Designing a minibinder against YceD

A leucine in a loop of the target meets two of the binder's helices, with methionines, aromatic rings and charged residues spread across the rest of the site. The target is the large ribosomal RNA subunit accumulation protein YceD from Gammaproteobacteria, and the binder is a three-helix protein of 64 residues. Every structure and binding outcome here comes from computation, not experiment.

Target sequence: MQDQLQNQFLVKELAVSGQVFEINSKINKFKELANIVEADLAALDSDELPAMWSESEITGVLKFDLAGTENCFPIMTGNITANIDAVCQRCLEIMKIKIQIEPKLALLELGETIDGYDEFEVWELPELKFRLNEIIEELLIMALPLSTMHNNRSDCKAFTSYKNNKVNKEFTKPFATLRAEMLKNK

Starting binder: QDIFEILNDLVDDFKENKEAPKSDYENLKELIKSSGFSDEKKERLLEKLEADFERYARHMKVVN

Predicted starting complex, target first:
């Protein structure tokens, strides 16, 4: 279970066998993720730090299979959920973020390509053997927002007695312009 | 939509757009540098952004 996430596997063996992994782990089992979360929480005073932040659960199910009709390739699908303590960048108070990912990956060796299977995102494996916890950790880190913030403005003290002004719009305009240009070019 | 929402949306769009040119990423870095954020916040944002991009590039294809 948890120990299996640390084992090395050959992706093709997992895919051929249709292996399914139930994930029931904690943030502290993912060292890189834990370091990122700890660094984000460092802005808090020691008495504000959630004592159990590293014990937050990471749960999910990952299934390996083969996809394709002529030239089959390994895939990994499933879901991963994590609740992570963070600091709201608007009001600077402790909050939780919920990460929910539904990976749909084609697990390919370097240089391999697939055609006509747009439903899968290509995930290049640098080595033939891999550890499942490493993929889970990378997926979770990549799912973290650049800036953490309260989802509801009513939960955020920065907005309960404050209204927007022209300064905020002028501050955001260059970024919004870049986004518009980026989306035109897709 | 405030600056934090726009930044997160922009980064999410990078992660979803397999054909985003590298110049868009460089432009975002320059906008953060010239922004009104404190120097400490700029450093944190740039550090996180670079780490995100490196992770994405390790496993996903990035259009130059």

Each trial edits the binder and is compared with the reference, meaning the best design so far, initially the starting binder.

Problem: What does L31Y, in the second helix, do?

Solution: It is predicted to weaken binding. Leucine rests against the target's P174, F175 and L178, while tyrosine keeps only L178. The larger, more polar ring probably fits this nonpolar patch less well.

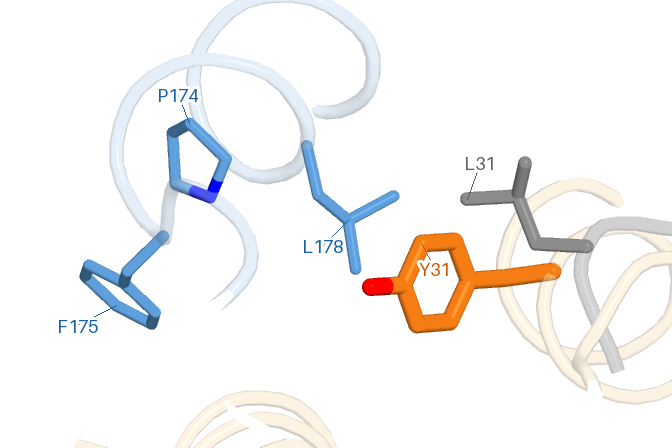
L31Y, with the old side chain gray, the new one orange, and target residues P174, F175 and L178 blue. Dashes in these pictures mark polar contacts in a single prediction; the text counts only contacts that most of the models share.

Problem: How does F4R, early in the first helix, fare?

Solution: Predicted affinity decreases. Phenylalanine lies against the target's Q89, R90, S147 and M149. Arginine adds a hydrogen bond to the Q89 backbone but loses R90, perhaps because like charges repel.

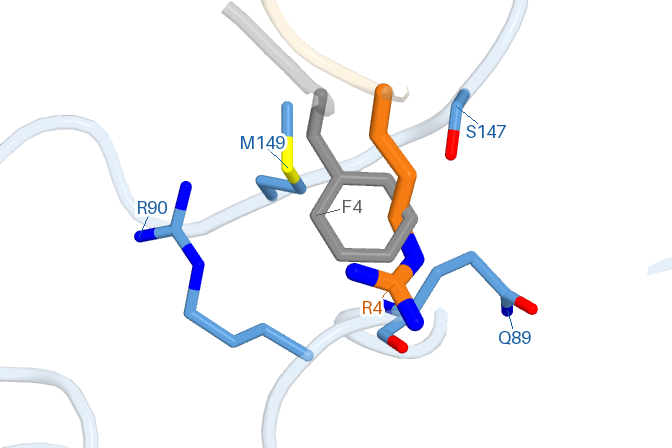
F4R beside target residues Q89, R90, S147 and M149.

Problem: What follows from K41R in the third helix?

Solution: The design comes out behind in the prediction. Lysine hydrogen-bonds to the target's Q89, whereas arginine bonds to that residue's backbone. The charge is unchanged, so side-chain shape may be responsible.

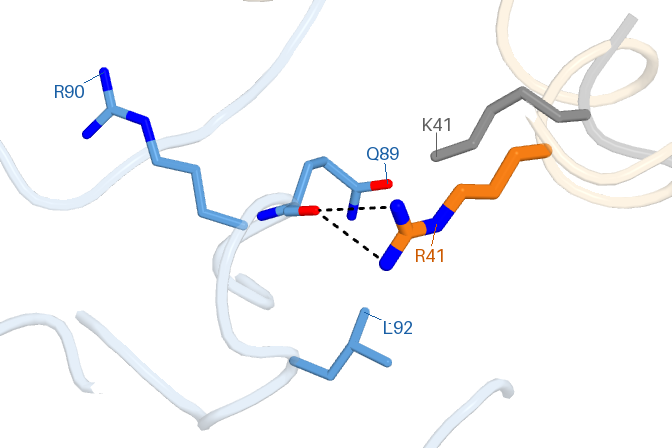
K41R with target residues Q89, R90 and L92.

Problem: What happens with L45A, also in the third helix?

Solution: It is predicted to destabilize the complex severely. The binder's leucine touches the target's loop leucine, L146, and with alanine no reliable bound arrangement emerges. A methyl group is probably too small to sustain this hydrophobic contact.

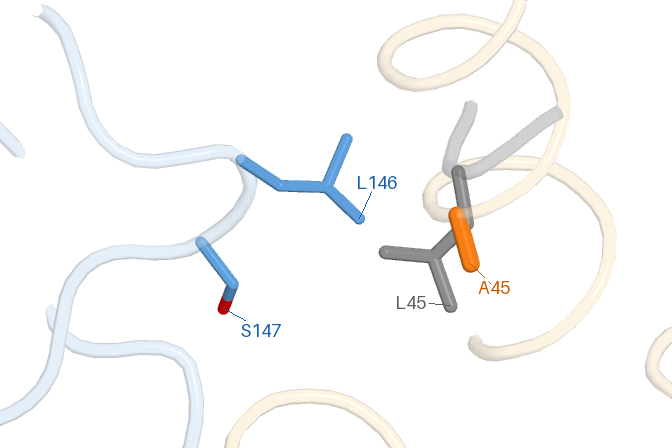
L45A near target residues L146 and S147.

Problem: How does F14M, in the first helix, compare?

Solution: Predicted affinity increases, and F14M enters the reference. Phenylalanine leans on the target's M182, which methionine only grazes, while binder K61 gains contact with target E124. A flexible side chain may be easier to accommodate, but the contacts do not clearly explain the gain.

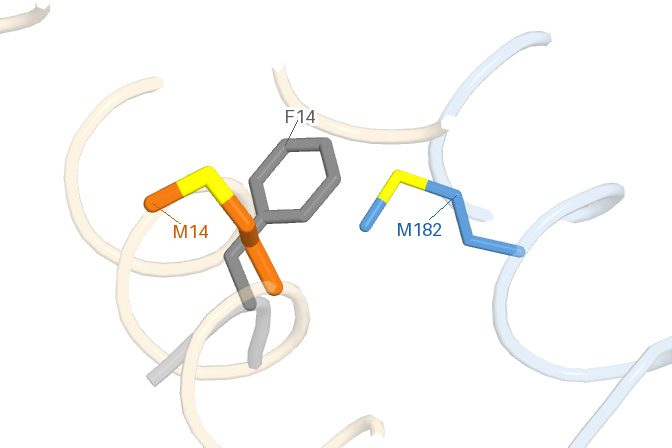
F14M beside target residue M182.

Problem: What is the effect of F4P in the first helix?

Solution: This edit comes out far behind in the prediction. Proline gives up the ring's contacts with target Q89 and R90 and only brushes S147 and M149. The binder shifts, and its I3 leaves target F171. The loss of buried surface is a plausible cause.

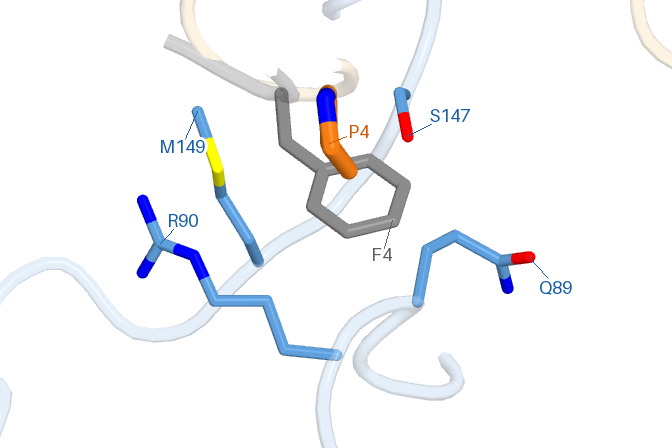
F4P with target residues Q89, R90, S147 and M149.

Problem: What does N27D do in the second helix?

Solution: Predicted affinity decreases sharply. Asparagine touches the target's L178, while aspartate meets M182 instead, and as the binder moves its L7 loses target F175. A negative charge may be poorly suited to these nonpolar neighbours.

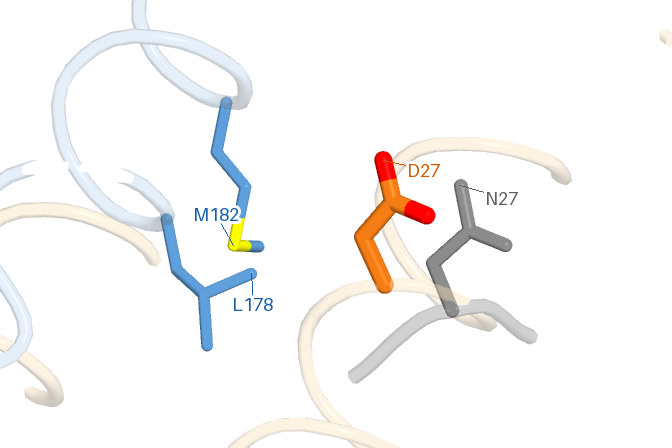
N27D near target residues L178 and M182.

Problem: How does V11G+K15R, a pair in the first helix, perform?

Solution: The pair is predicted to destabilize the complex. Glycine loses valine's contact with target L146, arginine preserves lysine's hydrogen bond to the target's M142 backbone, and the binder shifts. The missing valine is a suspect, but this trial cannot separate the edits.

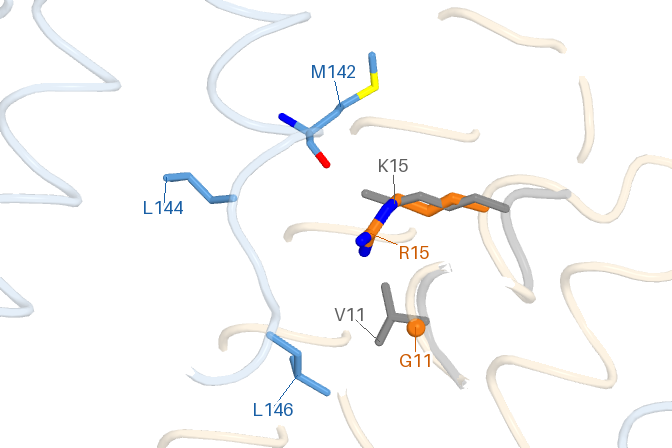
V11G+K15R with target residues M142, L144 and L146.

Problem: What comes of L31I in the second helix?

Solution: It comes out behind in the prediction. Of leucine's target partners P174, F175 and L178, isoleucine retains only F175. Together with the tyrosine result, this suggests that leucine's shape matters as well as its hydrophobicity.

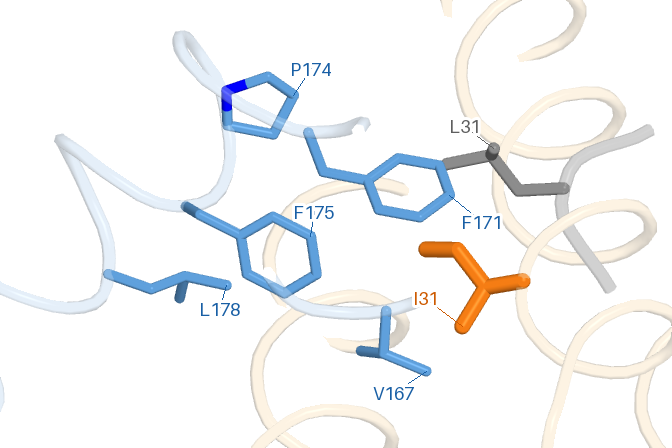
L31I among target residues V167, F171, P174, F175 and L178.

Problem: What does K18L, in the loop after the first helix, bring?

Solution: It is predicted to weaken binding greatly. In the reference, lysine forms a salt bridge with the target's E121. Leucine cannot pair with that charge, which may be why the variant cannot be placed on the target with confidence.

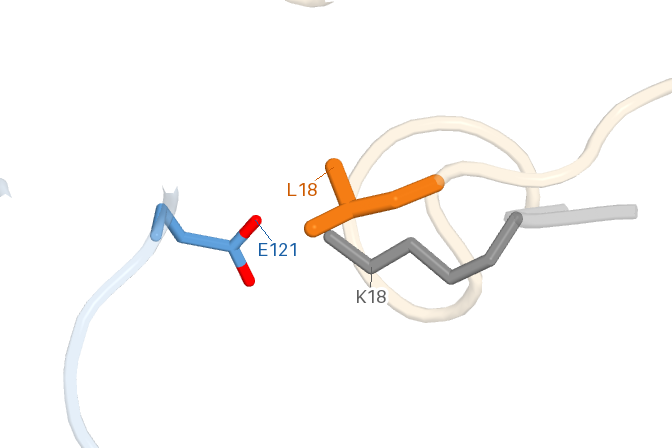
K18L laid onto the reference's pose, beside target residue E121.

Problem: How does V11T, in the first helix, turn out?

Solution: Predicted affinity decreases. Threonine only skims target L146, which valine sits against, and binder L7 loses target F175. The side chains are similar in size, so exchanging a methyl for a hydroxyl probably spoils a nonpolar contact.

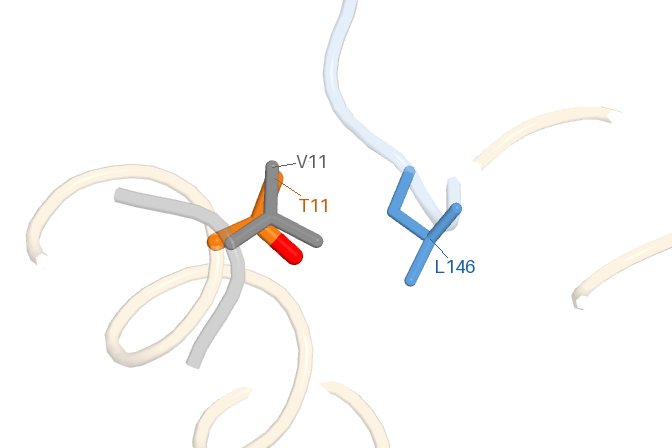
V11T beside target residue L146.

Problem: What results from F4P+K41Q, in the first and third helices?

Solution: The pair is predicted to strengthen binding, and both edits join the reference. In a shifted pose, proline retains phenylalanine's contacts with target Q89, R90 and M149, though not S147. Glutamine hydrogen-bonds to Q89 as lysine does, and also bonds to its backbone and touches target L92. Binder K15 and R44 gain hydrogen bonds to the backbones of target L144 and I36, respectively.

F4P alone falls far behind on the same reference, so K41Q makes the difference when proline is present, perhaps because its amide can both donate and accept hydrogen bonds. K41Q alone is untested.

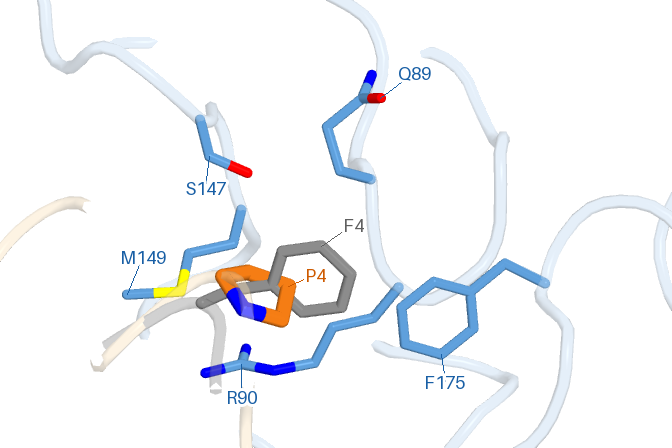
F4P with target residues Q89, R90, S147, M149 and F175.

Problem: What does V11G do by itself in the first helix?

Solution: It is predicted to destabilize the complex strongly. The contact with target L146 disappears, the pose changes, and binder K15 and Q41 lose target L144 and L92, respectively. Glycine removes nonpolar surface and may also loosen the helix. The earlier V11G+K15R uses a different reference, so its smaller setback cannot be credited to arginine.

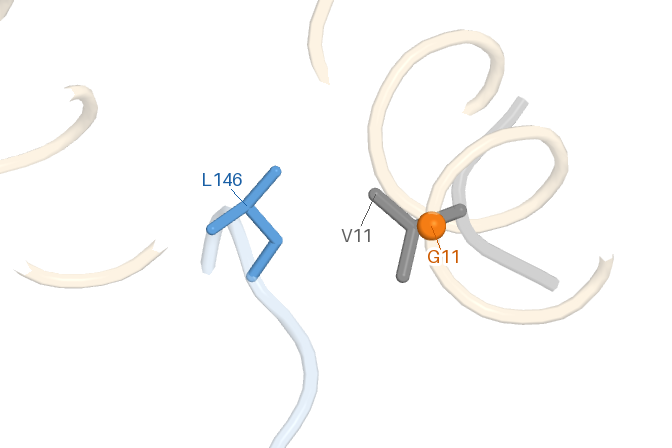
V11G near target residue L146.

Problem: How does K15M+F37Y, in the first helix and the loop after the second, fare?

Solution: The design comes out far behind in the prediction. Methionine cannot reproduce lysine's hydrogen bonds to the target backbone at M142 and L144. Tyrosine bonds to target S147, which phenylalanine only grazes, but the binder moves and its Q41 loses target L92 and the Q89 backbone. The lost lysine bonds may matter, though neither edit is tested alone.

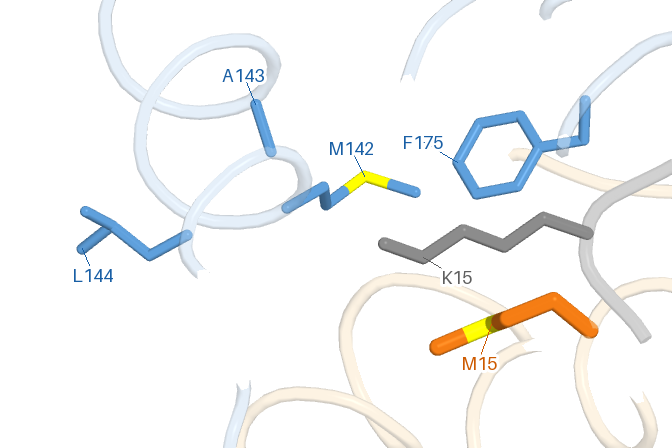
K15M with target residues M142, A143, L144 and F175.

Problem: What happens with L7V in the first helix?

Solution: Predicted affinity decreases steeply. Leucine touches target S147, whereas valine meets L146. The binder repositions, breaking contacts with target R90, L144 and L92. Valine's shorter reach and lower preference for helices could both contribute.

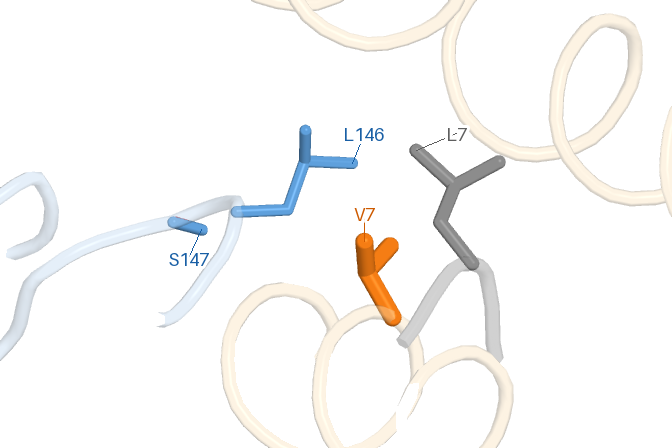
L7V beside target residues L146 and S147.

Problem: What is the effect of L49M in the third helix?

Solution: The edit is predicted to weaken binding. Leucine nestles against target L146, which methionine hardly reaches, and the pose shifts. A compact, branched side chain seems to suit this spot better.

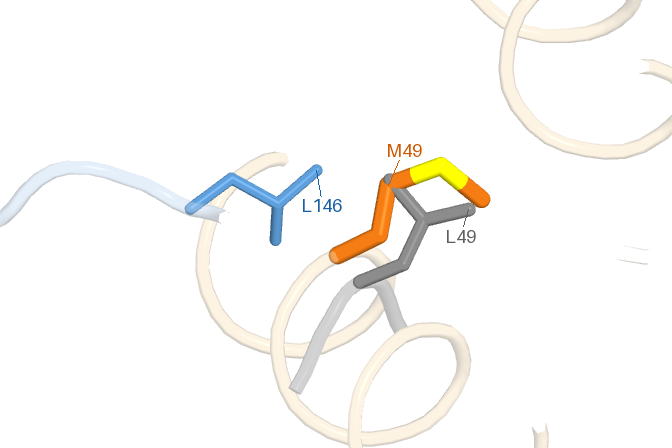
L49M near target residue L146.

Problem: What does M60Y do in the loop after the third helix?

Solution: It is predicted to stabilize the complex and becomes part of the reference. Methionine only brushes the target's M142, while tyrosine settles against it, although the binder shifts and its P4 loses target R90. The broad ring probably offers M142 a better surface.

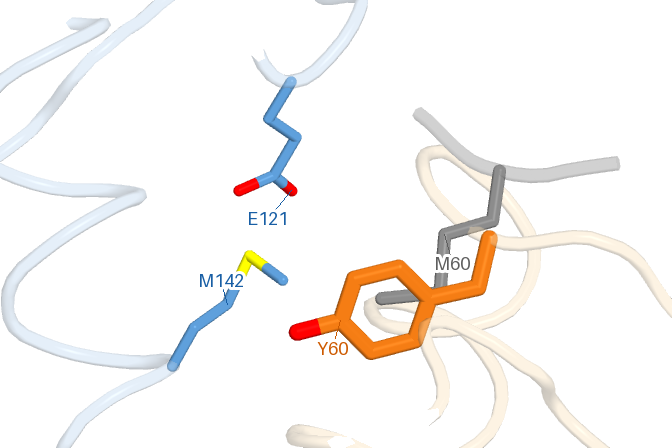
M60Y with target residues E121 and M142.

The best design overall carries F4P+F14M+K41Q+M60Y. It comes out far ahead of the start in the prediction, and its interface is modelled with confidence.

Final binder: QDIPEILNDLVDDMKENKEAPKSDYENLKELIKSSGFSDEQKERLLEKLEADFERYARHYKVVN

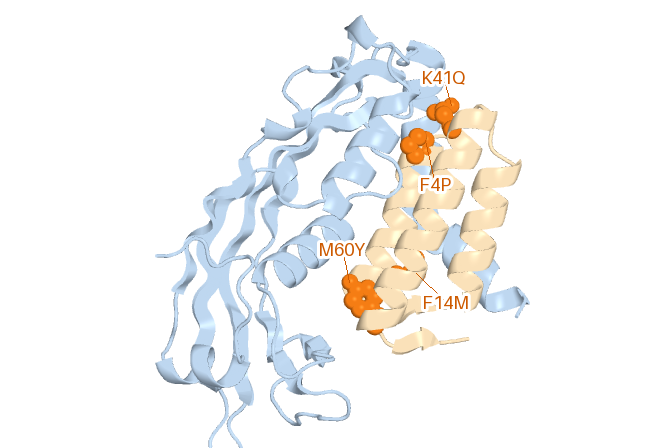
The final complex, with the target pale blue, the binder pale orange, and side chains that differ from the start as orange spheres.

The predictions favor a binder that surrounds the target's L146 with nonpolar side chains, here V11, L45 and L49, with leucine kept at nearby position 7. Binder L10 covers the target's F175, L178 and M182, while the rings of binder Y56, H59 and Y60 gather around target M142. Methionine is preferred to phenylalanine at binder position 14, for unclear reasons.

Around these patches, the predictions favor matched polar partners: Q41 at target Q89 and L92, at least alongside binder P4, K15 at the target backbone of M142 and L144, and K18 opposite target E121. Binder N8 bonds to the backbone of the L146 loop, binder D2 and D13 pair with target arginines, and the third helix's positive residues meet target E32, D40 and E138, although no trial tests these positions.

The predictions argue against shrinking binder positions 7, 11 or 45, putting a hydroxyl at 11, removing the charge at 18, adding a negative charge at 27, or placing arginine at 4 or 41. They also disfavor the replacements tried for L31 and L49, and proline at 4 without glutamine at 41.